Client: My target is a MerR-family DNA-binding transcriptional regulator from Pseudonocardiaceae, and my starting design is a 77-residue minibinder.

Target sequence: MAENDLMPIGRVAQWFGMRVPALRFYEEQGLLTTRRRNGRRHFDRNDLLRLALVRTYVEGGMLSLDEVKELVATEPTTDARLLAERHVSVLREHASSAAAALRLLRHHIDHDLPDQLSCPRCAEELRDRLARFTRRRGHE

Starting design: MSEEVKQIIKLLELQDKAGLYLAVGYMIKKYGPGSPETTKARDLAMKMFYANKEGDEEAYQEAFKELKEVLEKADEE

The predicted pose of the binder on its target:
């Protein structure tokens, strides 16, 4: 039944590692919607999924709160589609850099080496990174 | 002060980790990921993240004061 799908805002805050005033601020900013039961805020499954989507974009997306609001709006817009298309390349570049850092850290841990530049896998990764830095500067 | 920076500062006041991610993202877009300004913001955000996790309110508020100043200066430029 629908009541089994309703989570009070206090439990939602706890589950997401947030404070209740922050959830109220999200609602005020139009990032999420809530249901009312006996005058108190509750979240259904779709409300929870929307919050998770918002948190994902905020934590990983390098998007402003207004940009996230446009992307998660219930009514699709051409502006939201264009924003998403333009931003994919930004996120791909960021993800590539993060993945490279993870690989280099992993090599450091696995090898227990004092000089990472002596590691053939690290050197291979760094040569690729140097090519990327040169391309960025050449854009100027 | 821009609405974006106001939103970030409000989330930091409310001690929501979204404020930390948004602050660093703002600085990256403005100054690039390796700039001194972005590096300082990232260091402060890390301090605030761990202070919040550990329940160290004093450490959080000290770093928040500094990060707020960084964001306000960036917003003026």
């Amino acid at each position: 039944m629908a009541e089994n799908d309703l989570m009070p805002i206090g439990r939602v805050a706890q589950w997401f590692g947030m404070r209740v005033p922050a959830l109220r601020f999200y609602e005020e900013q139009g990032l999420l919607t809530t249901r009312r039961r006996n005058g108190r805020r509750h979240f259904d499954r779709n409300d929870l999924l929307r919050l998770a989507l918002v948190r994902t974009y905020v934590e990983g997306g390098m998007l402003s709160l207004d940009e996230v609001k446009e992307l998660v709006a219930t009514e699709p817009t051409t502006d939201a589609r264009l924003l998403a298309e333009r931003h994919v390349s930004v996120l791909r570049e960021h993800a590539s850099s993060a993945a490279a850092a993870l690989r280099l850290l992993r090599h450091h841990i696995d090898h227990d080496l004092p000089d990472q530049l002596s590691c053939p896998r690290c050197a291979e990764e760094l040569r690729d990174r140097l090519a990327r830095f040169t391309r960025r500067r050449g854009h100027e | 002060m821009s609405e974006e920076v106001k939103q970030i500062i409000k989330l930091l006041e409310l001690q929501d980790k979204a404020g930390l991610y948004l602050a660093v993202g703002y600085m990256i877009k403005k100054y690039g990921p390796g700039s001194p300004e972005t590096t300082k913001a990232r260091d402060l955000a890390m301090k605030m993240f761990y202070a919040n996790k550990e329940g160290d309110e004093e450490a959080y508020q000290e770093a928040f004061k500094e990060l707020k100043e960084v964001l306000e200066k960036a917003d003026e430029e």

How does the binder sit?

Consultant: The structures and effects I describe all come from computational prediction and assessment of the interface, not from measurement.

On binder helix 1, Q7, K10, L11 and L14 gather around target F25, while E4 rests against target S64. In the following loop, Q15 hydrogen-bonds to target R19, and D16 engages target A22, Y26 and R55. Helix 2 sets L22 against target V58, S64 and L65, and its K17 and K29 form salt bridges with target E59 and E67, respectively.

Client: What does L11F do in the first step?

Consultant: The calculation is essentially indifferent to L11F, so the starting design remains the current lead. The larger ring keeps leucine's contacts with target F25 and Y26 and also reaches L65. However, binder E4 loses target S64, and binder Q7 loses target F25 and its hydrogen bond to D66. The gain and losses may cancel.

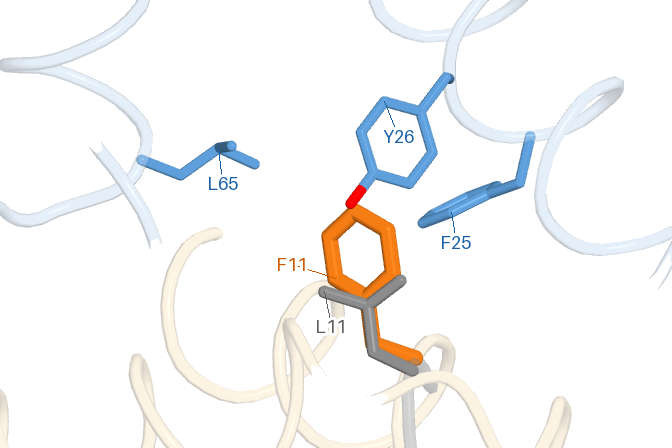
L11F beside target F25, Y26 and L65, with the old side chain gray, the new one orange and target residues blue. Here and below, any dashes link polar atoms that lie close in one sampled model; the discussion ignores those that don't recur across predictions.

Client: How about L11S, A18F and Y21A together?

Consultant: That combination is disfavored by the calculation, and no reliable pose emerges. Serine probably cannot replace binder L11 against target F25 and Y26, and alanine removes the ring lying against target E59. Binder A18 only grazes target Y26, R55 and V58, but may lack room to grow. Any of these could be responsible.

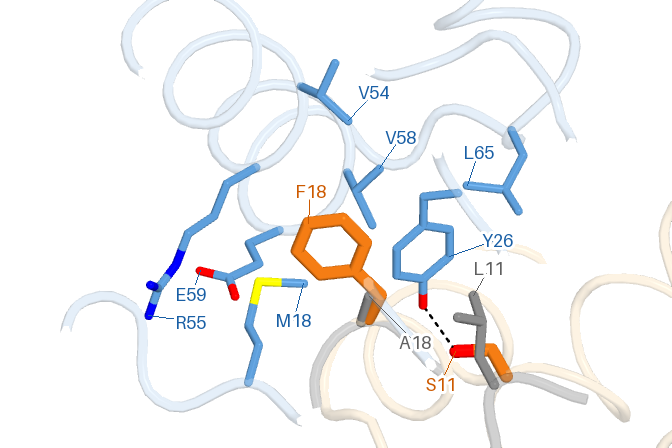
A18F and L11S, with target residues including Y26, R55, V58 and L65.

Client: And L14Q alone?

Consultant: L14Q is strongly disfavored. Binder L14 lies against the nonpolar rings of target P21 and F25. The variant cannot be placed with confidence, but I infer that a polar amide suits this hydrophobic patch poorly.

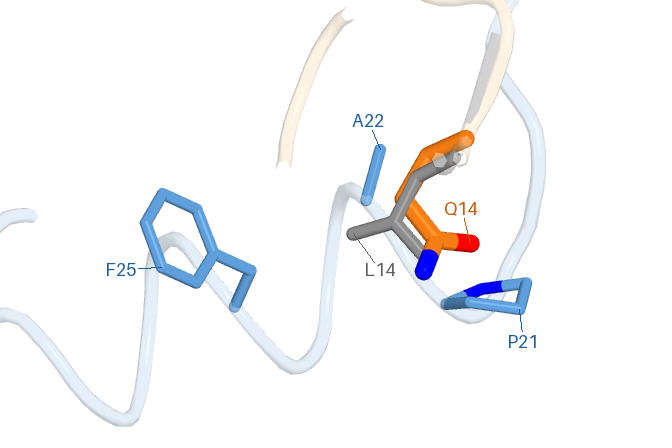
L14Q near target P21, A22 and F25.

Client: What happens with E4L, K10M and L11I on helix 1?

Consultant: The calculation strongly disfavors this set. Originally, binder E4 meets target S64, while binder K10 and L11 share target F25, with the leucine also touching Y26. Isoleucine branches close to the backbone and might fit differently, but the new arrangement is uncertain and no mutation is isolated.

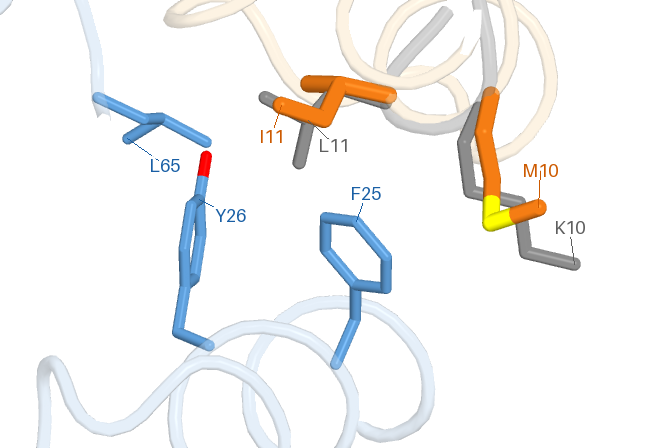
L11I and K10M with target F25, Y26 and L65.

Client: What about E4D, Q15S and D16E?

Consultant: These are also strongly disfavored, leaving no dependable model of the complex. Binder Q15 normally hydrogen-bonds to target R19, and binder D16 hydrogen-bonds to target Y26 and forms a salt bridge with R55. Every mutation preserves charge but alters length, which suggests that reach matters somewhere among these positions.

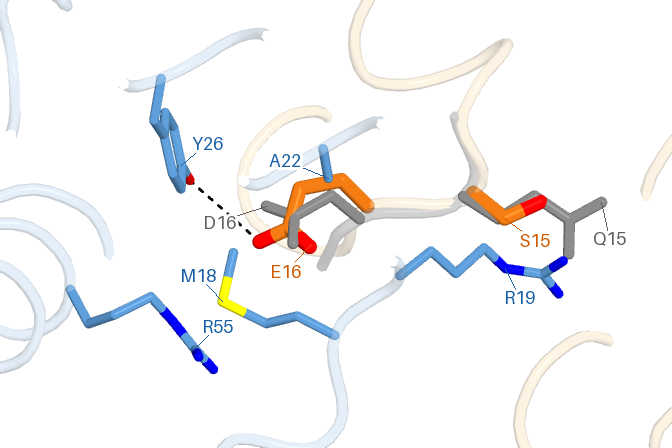
D16E and Q15S among target M18, R19, A22, Y26 and R55.

Client: How do E4Y and L14I fare?

Consultant: The pair is disfavored by the calculation, and its contacts are unresolved. Isoleucine keeps binder position 14 hydrophobic but changes the shape offered to target P21 and F25. Tyrosine adds bulk where the binder meets target S64. Either could be the cause.

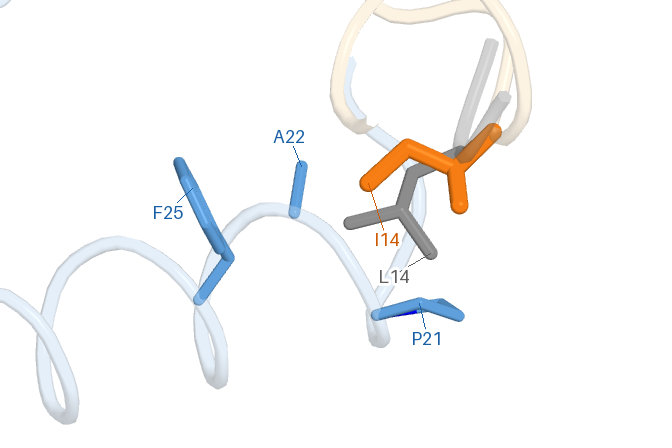
L14I alongside target P21, A22 and F25.

Client: What comes of combining L11F, K17V and L22F?

Consultant: This step is favored by the calculation and becomes the current lead. Binder F22 keeps leucine's contacts with target V58, S64 and L65 and extends to V68, plausibly filling that largely hydrophobic site better. Binder F11 again reaches target L65, and binder D16 now also nestles against target Y26.

Binder V17 gives up the salt bridge to target E59, and binder E4 and Q7 lose the same contacts as with L11F alone. Since that mutation is neutral by itself, the gain probably needs at least one of the others.

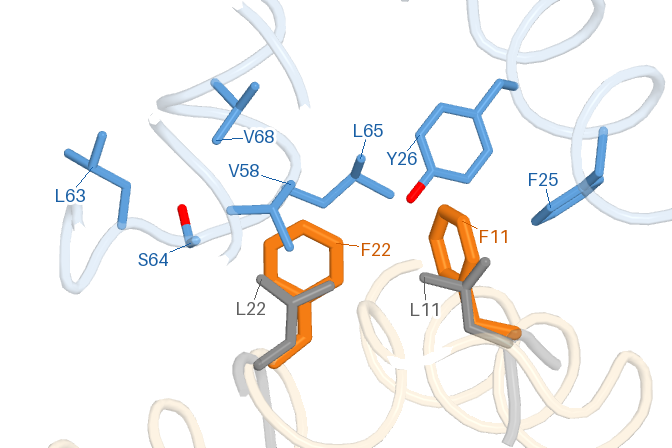
L22F and L11F with target residues including F25, Y26, V58, L65 and V68.

Client: From there, what do V24G and G25N do?

Consultant: The calculation favors them, and both are carried forward. Binder G25, in helix 2, has no lasting contact, whereas asparagine leans on target M62 and hydrogen-bonds to the backbone of target L63. Binder position 24 makes no steady contact before or after. N25 is thus the likelier contributor, though it is not assessed separately.

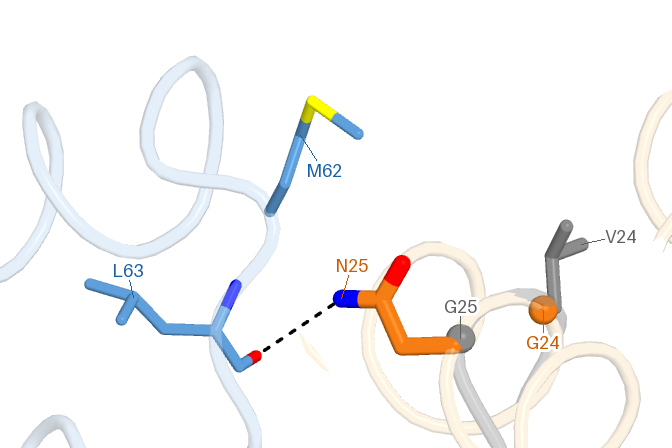
G25N and V24G with target M62 and L63.

Client: How about Q7K, F11A and Y21F?

Consultant: Together they are heavily disfavored, with no trustworthy pose. Alanine removes the binder ring that spans target F25, Y26 and L65, a plausible major loss. But lysine also replaces the amide bonded to target Q29, and binder Y21, against target V58 and E59, loses its hydroxyl, so the blame may be shared.

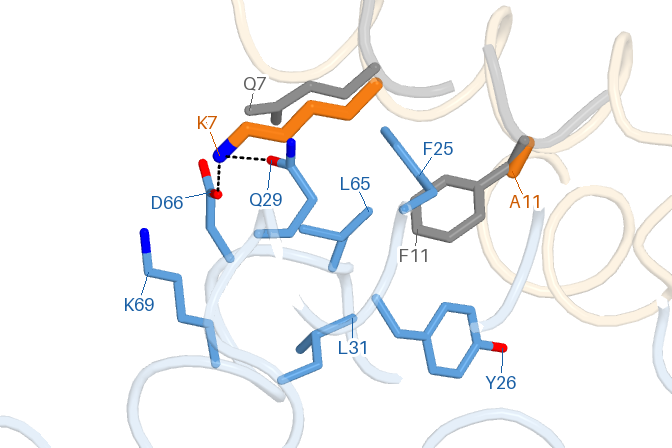
Q7K and F11A with target residues including F25, Y26, Q29 and L65.

Client: And E4K with L14M?

Consultant: That step is disfavored by the calculation. Binder L14 touches target P21, A22 and F25 in the current lead, and methionine lets go of F25. Binder F22 also loses its contact with target L63. Binder position 4 goes from brushing target S64 to no steady contact, so I suspect the lost packing, although the charge reversal could matter.

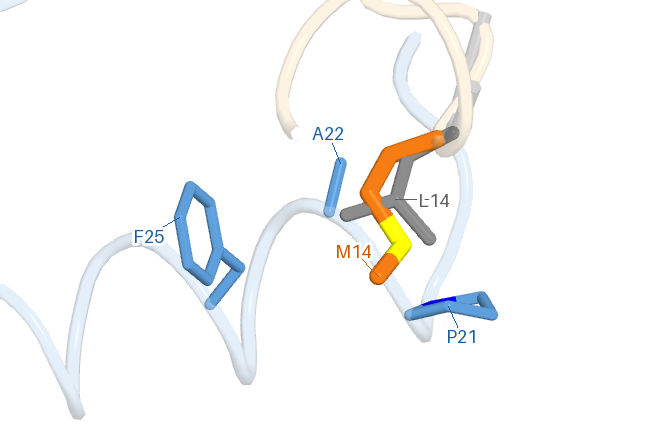
L14M next to target P21, A22 and F25.

Client: What does Q7F do?

Consultant: The calculation disfavors Q7F. Glutamine hydrogen-bonds to target Q29 and touches L65. Phenylalanine contacts both and adds target F25, but cannot make the hydrogen bond. A bulky nonpolar ring may suit this spot poorly despite the extra contact.

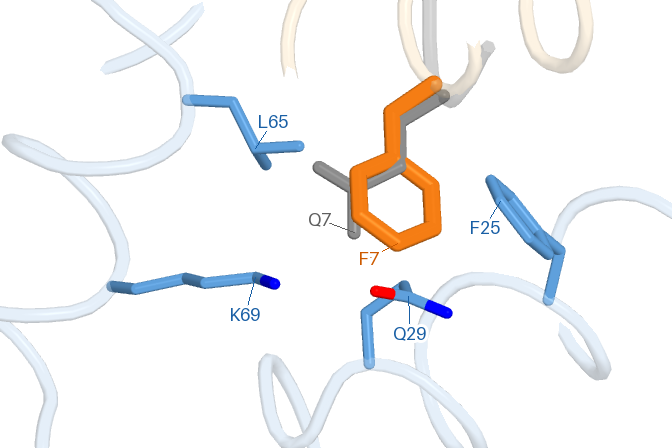
Q7F with target F25, Q29, L65 and K69.

Client: What about F22Y?

Consultant: F22Y is strongly disfavored by the calculation. Tyrosine gains a hydrogen bond to the backbone of target L63 but loses packing against L63 and V68. Binder N25 loses both its own bond to that backbone and its contact with target M62, and binder Y21 loses target V58. The hydroxyl may compete with N25 and unsettle helix 2.

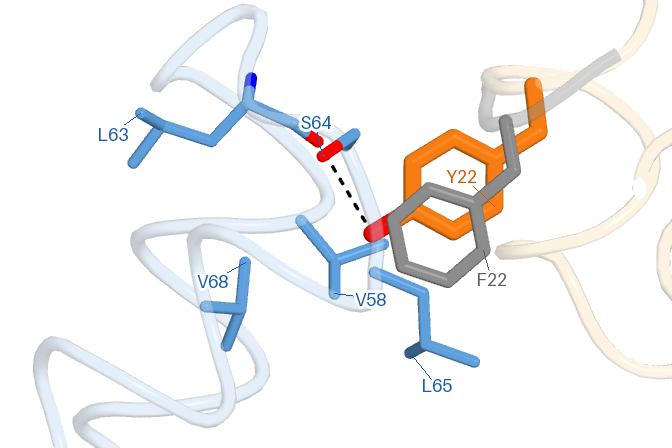
F22Y among target V58, L63, S64, L65 and V68.

Client: And F22L, restoring the original residue?

Consultant: The reversion is disfavored. Binder F22 spans target V58, L63, S64, L65 and V68, whereas leucine retains only L65, and binder L14 also loses target A22. This step isolates the benefit of phenylalanine in the current lead, probably from its broader hydrophobic face.

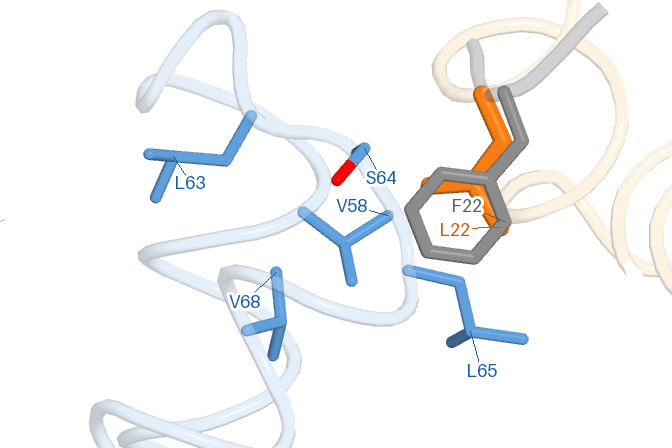
F22L with target V58, L63, S64, L65 and V68.

Client: How does Q7N fare?

Consultant: Q7N is favored by the calculation and joins the current lead. The shorter amide stays against target L65 but drops the hydrogen bond to target Q29. The contacts do not explain the gain. They do suggest that losing this bond is not enough to account for the Q7F result.

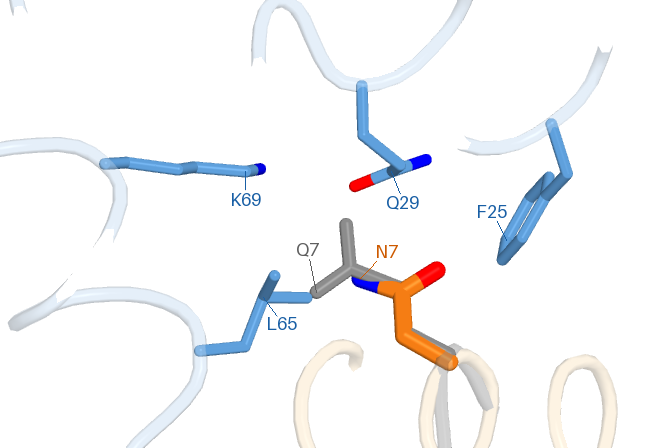
Q7N with target F25, Q29, L65 and K69.

Client: What happens with D16W in the loop?

Consultant: The calculation strongly disfavors it. Binder D16 fits against target A22 and Y26, hydrogen-bonds to Y26 and pairs with the positive charge of target R55. Tryptophan is uncharged and much larger, so it cannot keep the salt bridge and may crowd the site, though its placement is uncertain.

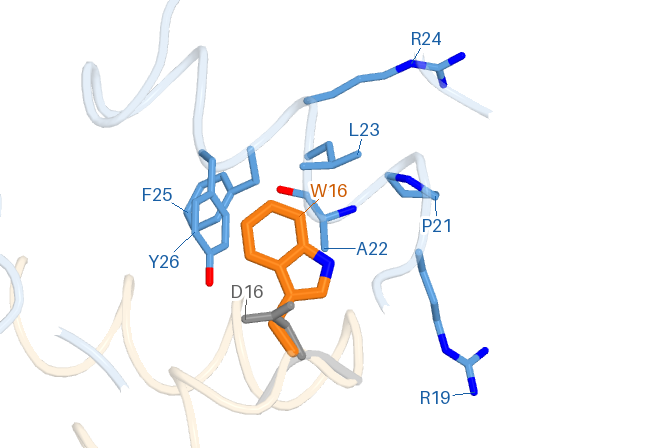
D16W laid onto the earlier design's pose, with target residues including R19, A22, F25 and Y26.

Client: And Y50F?

Consultant: Y50F is neither favored nor disfavored to any clear degree, so the current lead keeps tyrosine. Neither residue at this position on binder helix 3 contacts the target steadily, which probably explains why the hydroxyl matters little.

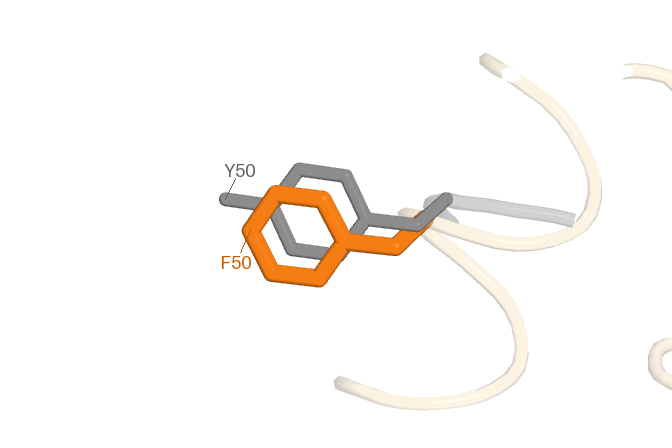
Y50F, with no target residue close enough to be drawn.

Client: What do F11E and Q15G do?

Consultant: They are strongly disfavored by the calculation, and the binder's position becomes unclear. Glutamate puts a charge where binder F11 meets the hydrophobic surface of target F25, Y26 and L65. Glycine removes the side chain bonded to target R19 and may loosen the loop. Their effects cannot be separated.

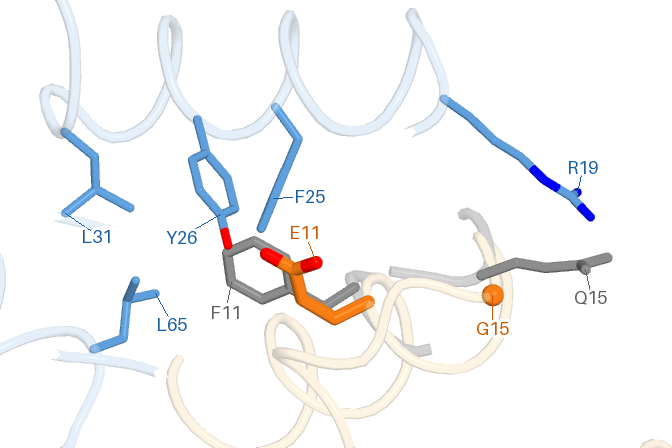
F11E and Q15G with target R19, F25, Y26, L31 and L65.

Client: Which design comes out best overall?

Consultant: The one carrying Q7N, L11F, K17V, L22F, V24G and G25N. The calculation strongly favors it over the start, and its predicted interface is confident.

Final design: MSEEVKNIIKFLELQDVAGLYFAGNYMIKKYGPGSPETTKARDLAMKMFYANKEGDEEAYQEAFKELKEVLEKADEE

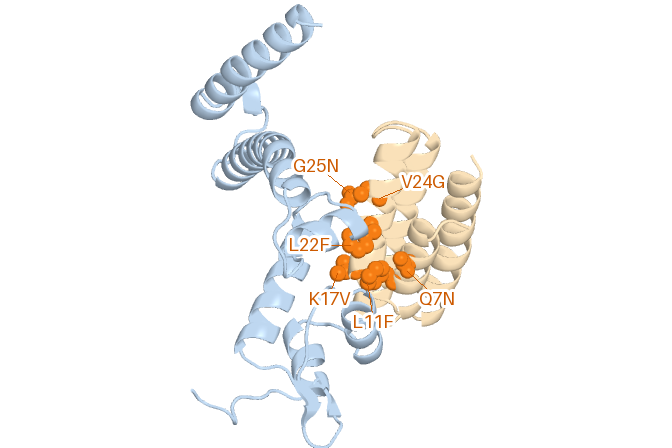
The whole final complex, with the target pale blue, the binder pale orange and side chains that differ from the start as orange spheres.

Client: So what does this target want from a binder?

Consultant: The predictions favor well-fitted hydrophobic side chains on either side of a polar loop. On helix 1, that means leucine at 14 against target P21, A22 and F25, and phenylalanine or leucine at 11 against target F25 and Y26. On helix 2, it means phenylalanine at 22, spanning target V58, L65 and V68, probably helped by asparagine at 25 bonding to the backbone of target L63.

In the loop, they favor aspartate at 16 for target Y26 and R55. Glutamine at 15 seems worth keeping for target R19, though that evidence comes only from combined mutations. At binder position 7, the small amide of asparagine is preferred.

The predictions argue against a polar amide at binder position 14, a bulky aromatic at 7 or 16, and either a hydroxyl or a smaller side chain at 22. Less directly, they also discourage small or charged residues at 11.